Design review of a nanobody against a DUF7768 domain-containing protein

The target was a DUF7768 domain-containing protein: MKLVYTAISKKLFYFKMHISKFVLEKDCIPLNPYMLWEYFMLDTIERDKIREANNTLVEKADELWVFGEVSDGVLAEIKLAKERQKPIKYFAVVDSKEIKEISKDEIEFEKELENTSKDEL

The starting nanobody, numbered sequentially along its chain, was: QVQLVESGGGLVQAGGSLRLSCAASGFTSDLYVIAWFRRAPGKEREFVAAIIGVVDVAFYTDSVKGRFTISRDHAKNTVSLQMNSLRPEDTAVYYCATVGLVSDRSYWGQGTRVTVSA

Folding the sequences together gives this model.
Amino acid sequence: MKLVYTAISKKLFYFKMHISKFVLEKDCIPLNPYMLWEYFMLDTIERDKIREANNTLVEKADELWVFGEVSDGVLAEIKLAKERQKPIKYFAVVDSKEIKEISKDEIEFEKELENTSKDEL
Amino acid sequence: QVQLVESGGGLVQAGGSLRLSCAASGFTSDLYVIAWFRRAPGKEREFVAAIIGVVDVAFYTDSVKGRFTISRDHAKNTVSLQMNSLRPEDTAVYYCATVGLVSDRSYWGQGTRVTVSA
């Protein structure tokens, strides 16, 4: 089974388990940072260490799948995946809790990245 | 029914070594992440080390990095924590914990006591 790093908008934290289930239903193994760290890492590890760990997981993954709006953290993970020539897929989560694959041209950036070009995707 | 059993705790002098083991039962072979935590007297439980089973990638808290090694034995379905160059501040009850691939449900062992004398 392929390993898939799930780059997830923090606005979708409530949906983290559904995202992992979606990846598993596609016959892939999710590397989901919200599932891996939230029970174990509260207040015991610095943010820079968590980011370093996530970058290691991106490098070990076969593909990177993006869910929801792109933040600066997610954009950094996208850039790393591009540098490593890993396939990248983009998904939207709709109000009915449905996950749909979308094109990179349909992806939305979080407010602080509103001037970022989609060519960086 | 998932069960985690820690072993290997004991009393050791500073500078010594111990090897802790975490045996898992009731899982299929796919443990998602296996972690060690510790609780020192009068302190909150803190993260020590974790291994992500599907990629065999390990992570450590800074205070144990270079001294502790987490490893997985696929044949015995165990995770080990090799603790070298032990210090009195490593004195704690050590807990093994895991979480499933698609569930927020976590599983914890009962702990094994490690005492490091000066």

Nothing was measured in a lab, so every structure and outcome here is a computed prediction.

The first mutant changed the binder's V to N at position 33, I to T at 34 and G to L at 100. In CDR1, V33 had packed against target L36 and F40 and I34 had no steady contact, while G100 in CDR3 grazed target M35. The predicted outcome was a large loss of affinity. No reliable pose emerged, though a polar amide probably suited those hydrophobic neighbours poorly.

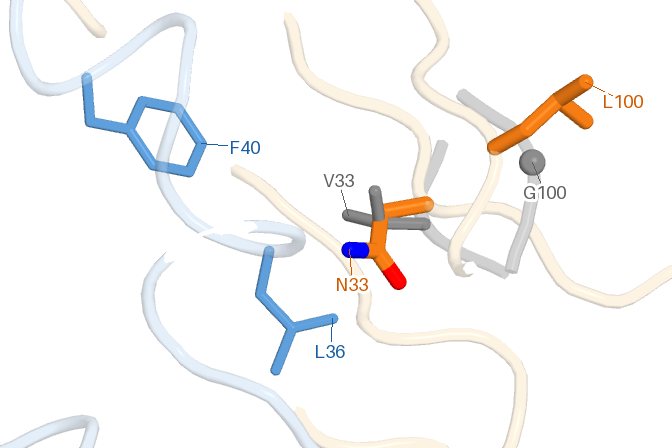
V to N at 33 and G to L at 100 with target L36 and F40, showing old side chains gray, new ones orange and target residues blue. Here and below, any dashes link polar atoms that lie close in one sampled model; a bond that most other predictions lack is treated as absent in the text.

Next came V to A at position 57, A to T at 58 and S to Y at 106. Only V57, in CDR2, had steady contacts, with target T56 and K60. With these mutations, binding was expected to persist about unchanged. A57 kept only K60, while Y106 in CDR3 met target F40 and hydrogen-bonded to the target's M35 backbone. The new contacts brought no net benefit, and the parent was kept.

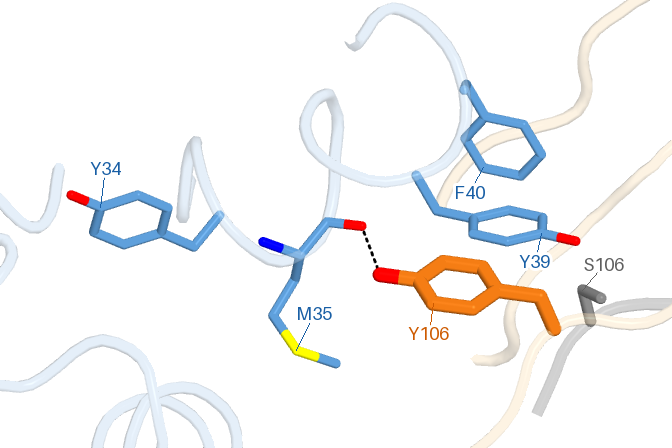
S to Y at 106 with target Y34, M35, Y39 and F40.

The third mutant combined Y to L at position 32, A to V at 97 and L to F at 101. Y32 had hydrogen-bonded to the backbone of target P30 and N32 and leaned on L36. A97 touched target F40, and L101 brushed target S20, I29, P30 and M35. The binder's hold was predicted to loosen. Its placement was uncertain, but leucine cannot make tyrosine's side-chain hydrogen bonds, which may have contributed.

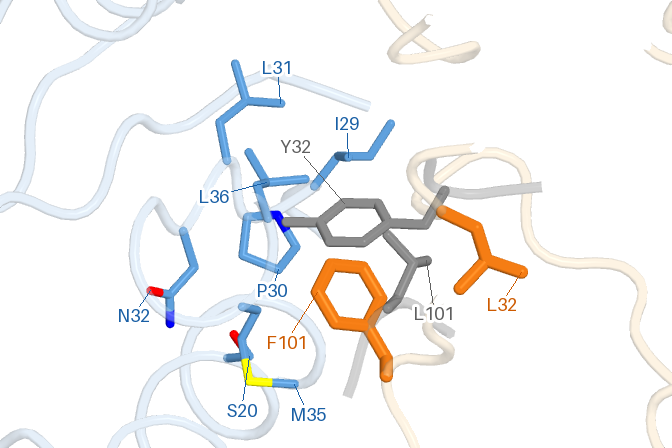
L to F at 101 and Y to L at 32 with target I29, P30, N32 and L36.

Another carried F to L at position 59, A to R at 97 and T to N at 98. F59 in CDR2 had rested on target W37 and A53, while A97 and, faintly, T98 touched target F40. Set against the parent, its computed binding was inferior. No dependable structure resulted. Losing an aromatic ring beside W37 and putting a charge beside F40 were both plausible costs.

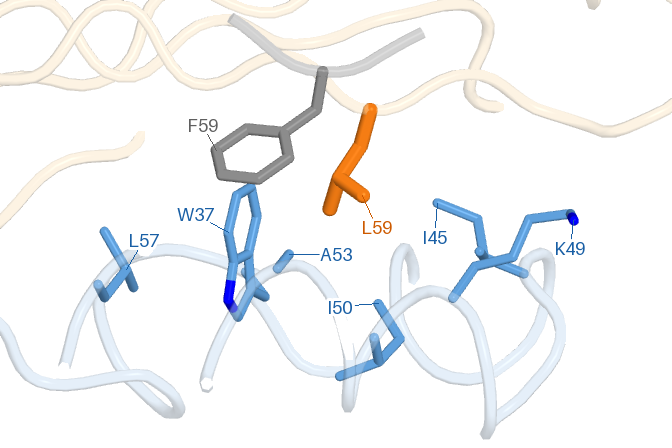
F to L at 59 with target W37, A53 and L57.

The fifth mutant made V to W at position 54, V to K at 57 and S to W at 103. V54 had contacted target L3 and I29, V57 lay against target T56 and K60, and S103 skimmed target M17 and M35. This binder was predicted to stick far worse than the parent. It could not be placed reliably. The tryptophans may have crowded the interface, and target K60 may have repelled the lysine.

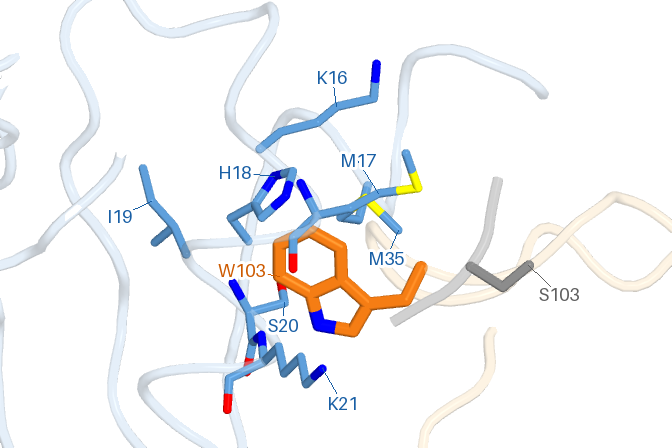
S to W at 103, laid onto the parent's pose, with target M17, S20 and M35.

A to T at position 58 and S to Y at 106 were then tried as a pair, at sites without steady target contact. The prediction was essentially no change in affinity. Y106 lay against target Y39 and F40, while binder V33 lost target L36, perhaps an even trade. Since the second mutant differed only by alanine at 57, that mutation appeared roughly neutral. The parent stayed.

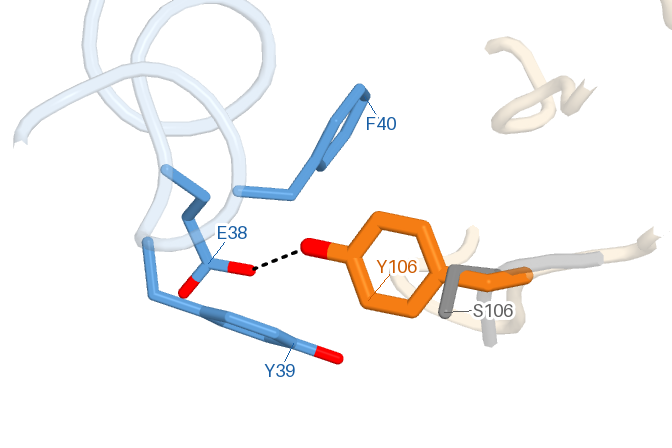
S to Y at 106 with target E38, Y39 and F40.

The seventh mutant had Y to F at position 32, V to I at 57 and F to W at 59. Y32 had bonded to the target backbone at P30 and N32, V57 touched target T56 and K60, and F59 touched target W37 and A53. With these applied, binding was expected to weaken. The pose was unresolved. Although the mutations were conservative, they removed the hydrogen-bonding hydroxyl and enlarged two side chains that may already have fitted snugly.

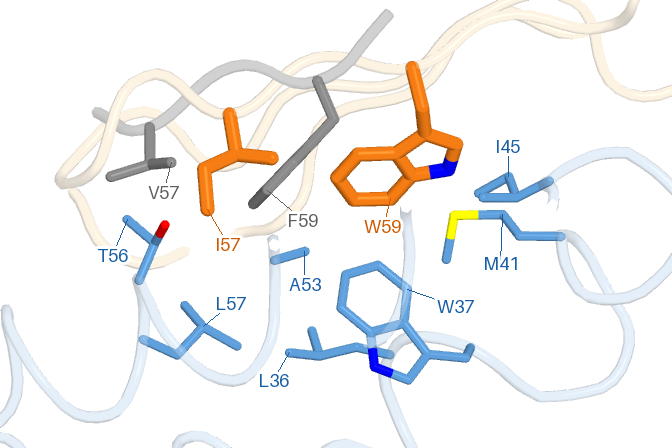
F to W at 59 and V to I at 57 with target W37, A53 and T56.

Then came V to L at position 33, I to T at 52 and D to K at 104. V33 had met target L36 and F40, I52 sat against target L36, W37 and L57, and D104 touched target M17. The modelled hold loosened greatly. With no trustworthy pose, one possible cause was polar threonine facing a strongly hydrophobic patch.

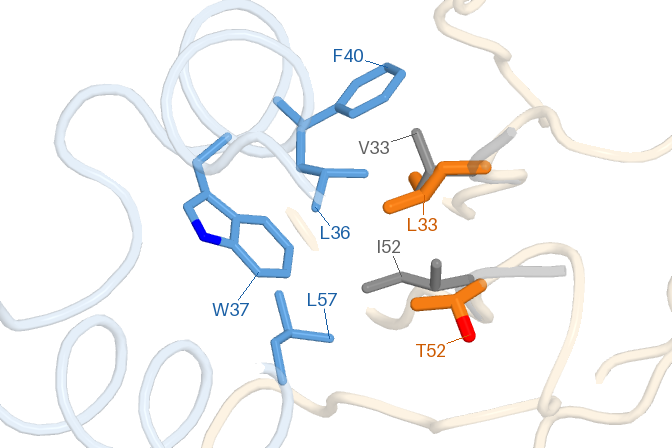
I to T at 52 and V to L at 33, laid onto the parent's pose, with target L36, W37, F40 and L57.

The ninth mutant joined I to Y at position 52, F to V at 59 and V to I at 102. I52 and F59 had shared target W37, while V102 touched target S20 and L24. Its predicted binding was far inferior to the parent's. New contacts could not be assigned, but enlarging one partner of W37 while shrinking the other probably spoiled the fit.

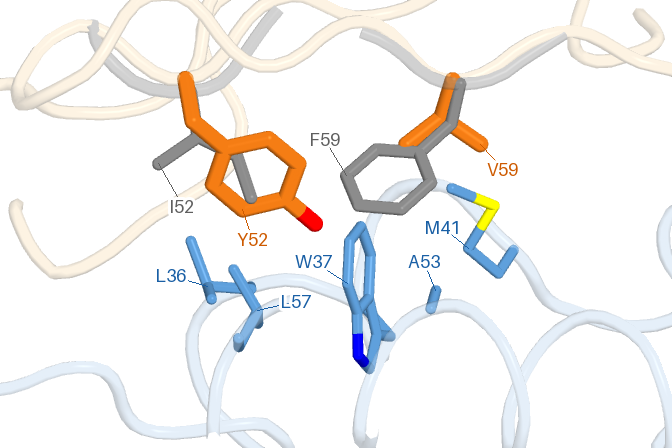
I to Y at 52 and F to V at 59, laid onto the parent's pose, with target L36, W37, A53 and L57.

Within CDR2, the next made V to P at position 54, V to Y at 55 and F to M at 59. On the target, these had touched L3 and I29, L31 and K60, and W37 and A53, respectively. The binder was expected to stick far worse than the parent. No clear pose formed. Proline may have distorted the loop, and methionine lacked the flat ring that had met W37.

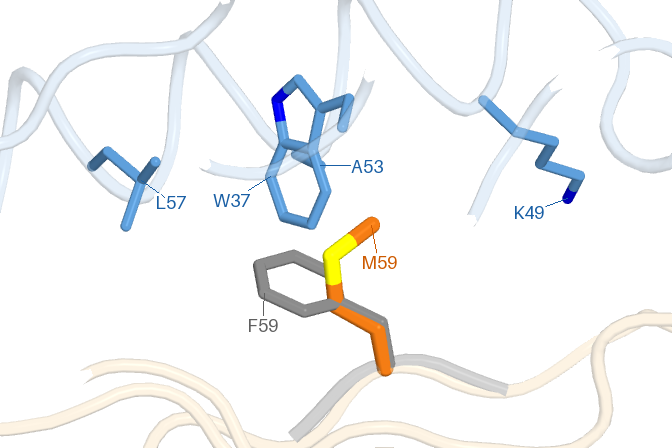
F to M at 59, laid onto the parent's pose, with target W37, K49, A53 and L57.

In CDR1, Y to T at position 32 and V to W at 33 replaced the tyrosine bonded to the target backbone and the valine against target L36 and F40. A loss of affinity was predicted. The arrangement was uncertain, but threonine was probably too short to reach the backbone, and tryptophan may have overfilled the valine's space.

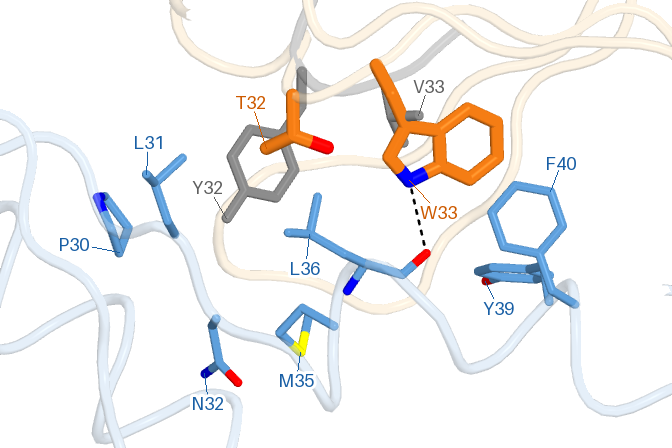
V to W at 33 and Y to T at 32 with target P30, N32, L36 and F40.

The twelfth mutant carried Y to M at position 32, T to I at 98 and D to I at 104. Y32 had engaged target P30, N32 and L36, T98 grazed target F40, and D104 met target M17. With these mutations, computed binding weakened sharply. No pose was dependable, although the missing tyrosine hydroxyl was again a suspect.

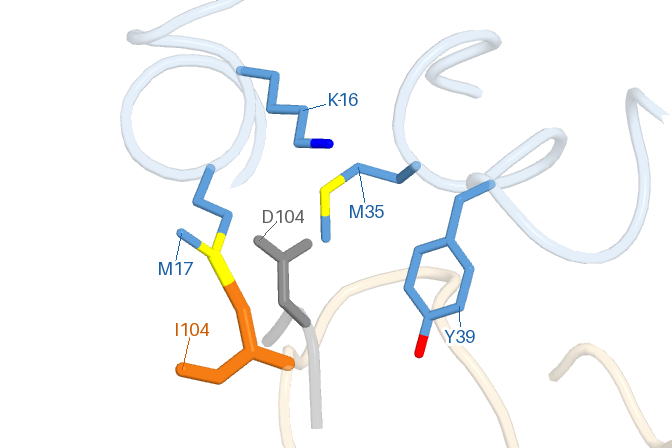
D to I at 104 with target K16, M17, M35 and Y39.

Y to H at position 32 was then paired with V to A at 99, altering the same hydrogen-bonding residue and a valine that touched target F40. The hold was predicted to slacken. Contacts were unresolved. Histidine can form hydrogen bonds but probably lacked tyrosine's reach, and alanine offered F40 less surface.

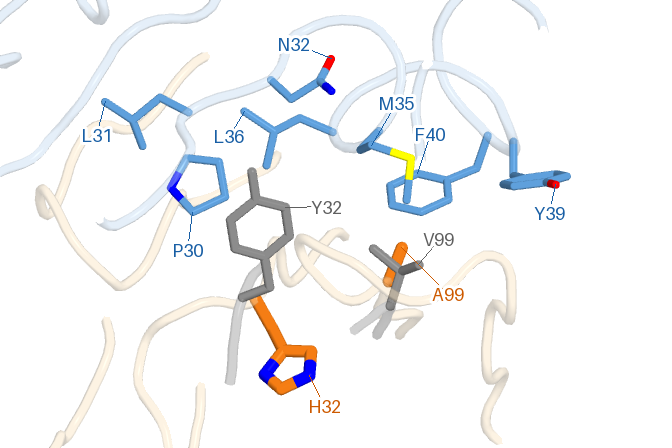
V to A at 99 and Y to H at 32 with target P30, N32, L36 and F40.

The fourteenth mutant made L to V at position 101 and S to W at 103. L101 had only brushed target S20, I29, P30 and M35, as S103 had target M17 and M35. Compared with the parent, its modelled binding was far inferior. It had no reliable pose, and such light contacts did not explain the loss. Both mutants with tryptophan at 103 fared very badly, suggesting limited room there.

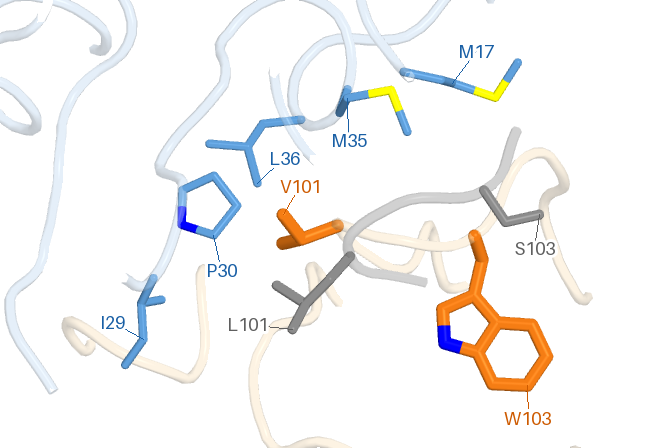
L to V at 101 and S to W at 103 with target M17, I29, P30 and M35.

Next were I to V at position 52, L to M at 101 and S to Y at 106. I52 had sat against target L36, W37 and L57, L101 made only glancing contacts, and S106 had no steady partner. This binder was predicted to stick better than the parent, and it became the new parent. V52 kept target L36 and W37, M101 reached target L24, I29 and P30, and Y106 met target F40, while binder V57 slipped off target T56. Added hydrophobic packing may have helped, but no mutation was isolated, and Y106 had brought no gain in earlier combinations.

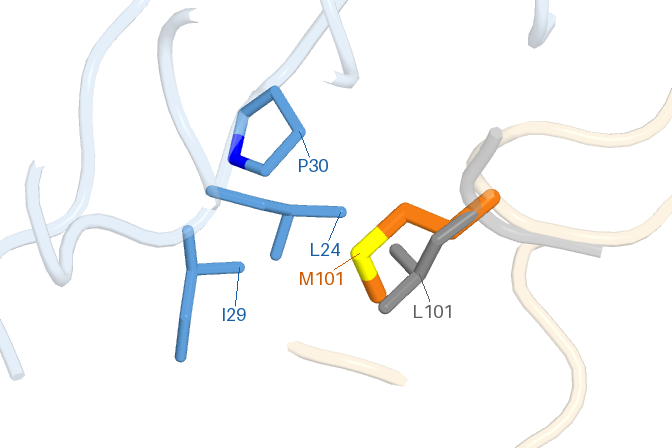
L to M at 101 with target L24, I29 and P30.

On that parent came V to R at position 102 and D to G at 104, where V102 had touched target S20 and D104 target M17. The predicted outcome was a gain of affinity, and both mutations were carried forward. R102 lay against target L24, and G104 only skimmed target M17 and M35. No new salt bridge appeared, and the contacts explained little, although glycine might have let CDR3 settle more comfortably.

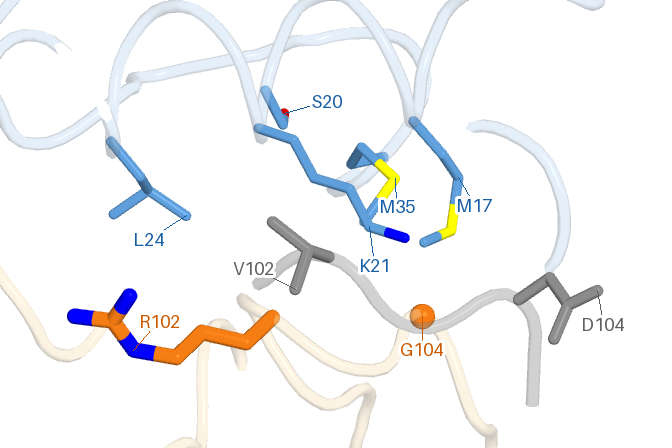
V to R at 102 and D to G at 104 with target M17, S20, L24 and M35.

The seventeenth mutant had V to A at position 57, M to L at 101 and R to S at 105. In this parent, V57 touched target T56 and K60, M101 touched target P30, and R105 had no steady contact. Binding was expected to remain much the same, so the parent was retained. A57 kept K60 and L101 kept P30, while binder F59 gained target T56 and binder Y32 lost its packing against P30. Methionine at 101 therefore seemed dispensable here.

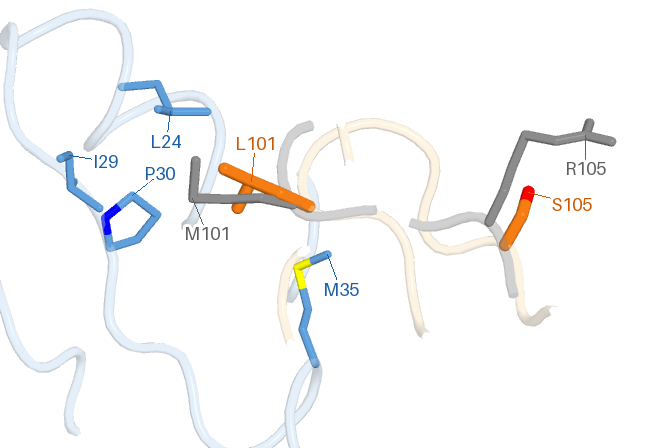
M to L at 101 and R to S at 105 with target L24, I29, P30 and M35.

V to A at position 33 and V to A at 57 then shortened one valine facing target L36 and F40 and another facing target T56 and K60. The binder's hold was predicted to loosen greatly, and no pose could be trusted. Because alanine at 57 had been tolerated before, position 33 was the likelier cause, presumably through a gap in the hydrophobic packing.

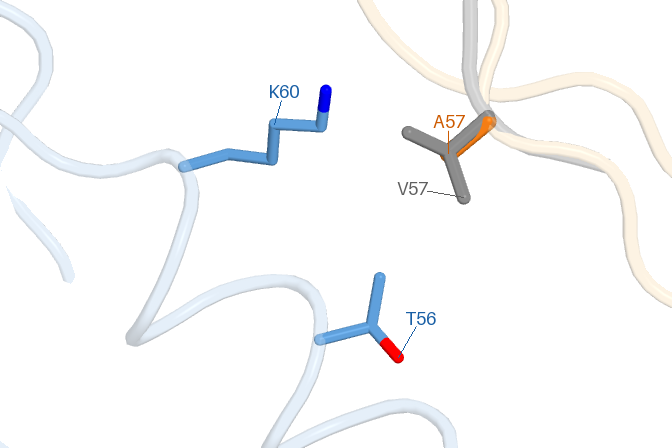
V to A at 57, laid onto the parent's pose, with target T56 and K60.

The nineteenth mutant combined I to M at position 34, G to I at 53 and V to A at 57. Only V57 had steady contacts, with target T56 and K60. Set against the parent, its computed binding was superior, and all three mutations were kept. M34 and I53 made no steady contact and A57 retained K60, while binder V54 gained target L3 and binder F59 gained target T56. The benefit may have come indirectly, through the shape of the loops.

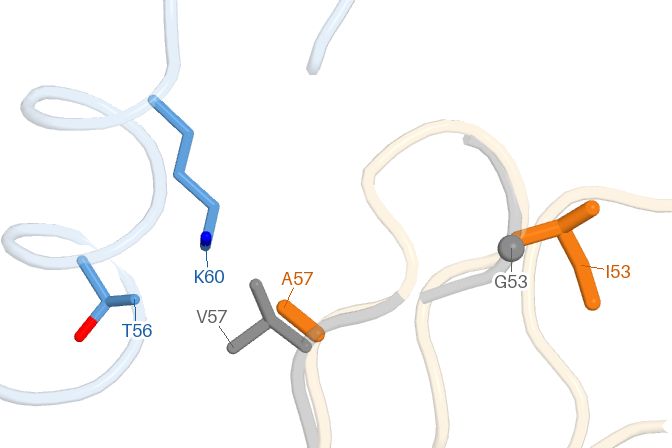
V to A at 57 and G to I at 53 with target T56 and K60.

That mutant was the best overall, with predicted binding far better than the start's. It carried M34, V52, I53, A57, M101, R102, G104 and Y106: QVQLVESGGGLVQAGGSLRLSCAASGFTSDLYVMAWFRRAPGKEREFVAAIVIVVDAAFYTDSVKGRFTISRDHAKNTVSLQMNSLRPEDTAVYYCATVGMRSGRYYWGQGTRVTVSA

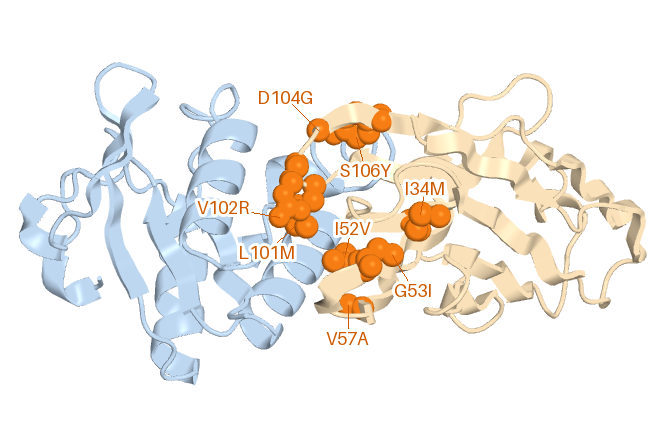
The final complex, with the target pale blue, the binder pale orange and side chains that differ from the start as orange spheres.

Overall, the predictions favored a closely fitted hydrophobic surface over target L36, W37 and F40. On the binder, that meant tyrosine at 32 to hydrogen-bond to the target backbone, valine at 33, valine or isoleucine at 52, and phenylalanine at 59. Every mutant altering 32, 33 or 59 lost predicted affinity, although each also carried other mutations. Binder F37, A97, Y106 and W108 surrounded target F40, binder F47 covered target M41 and I45, and binder V54 and V55 met target L3, I29, L31 and K60. Target K49 formed a salt bridge with binder D62 but also lay near the like-charged binder K65, and neither position was varied.

The predicted gains came from combinations that preserved this core's chemistry while adjusting the loops around it. These left the binder with alanine at 57, a flexible hydrophobic residue at 101, arginine with glycine at 102 and 104, and methionine and isoleucine at the noncontacting positions 34 and 53. The predictions argued against polar or much larger residues at 33 and 52, alanine at 33, any replacement of Y32 or F59 and, more tentatively, tryptophan at 103.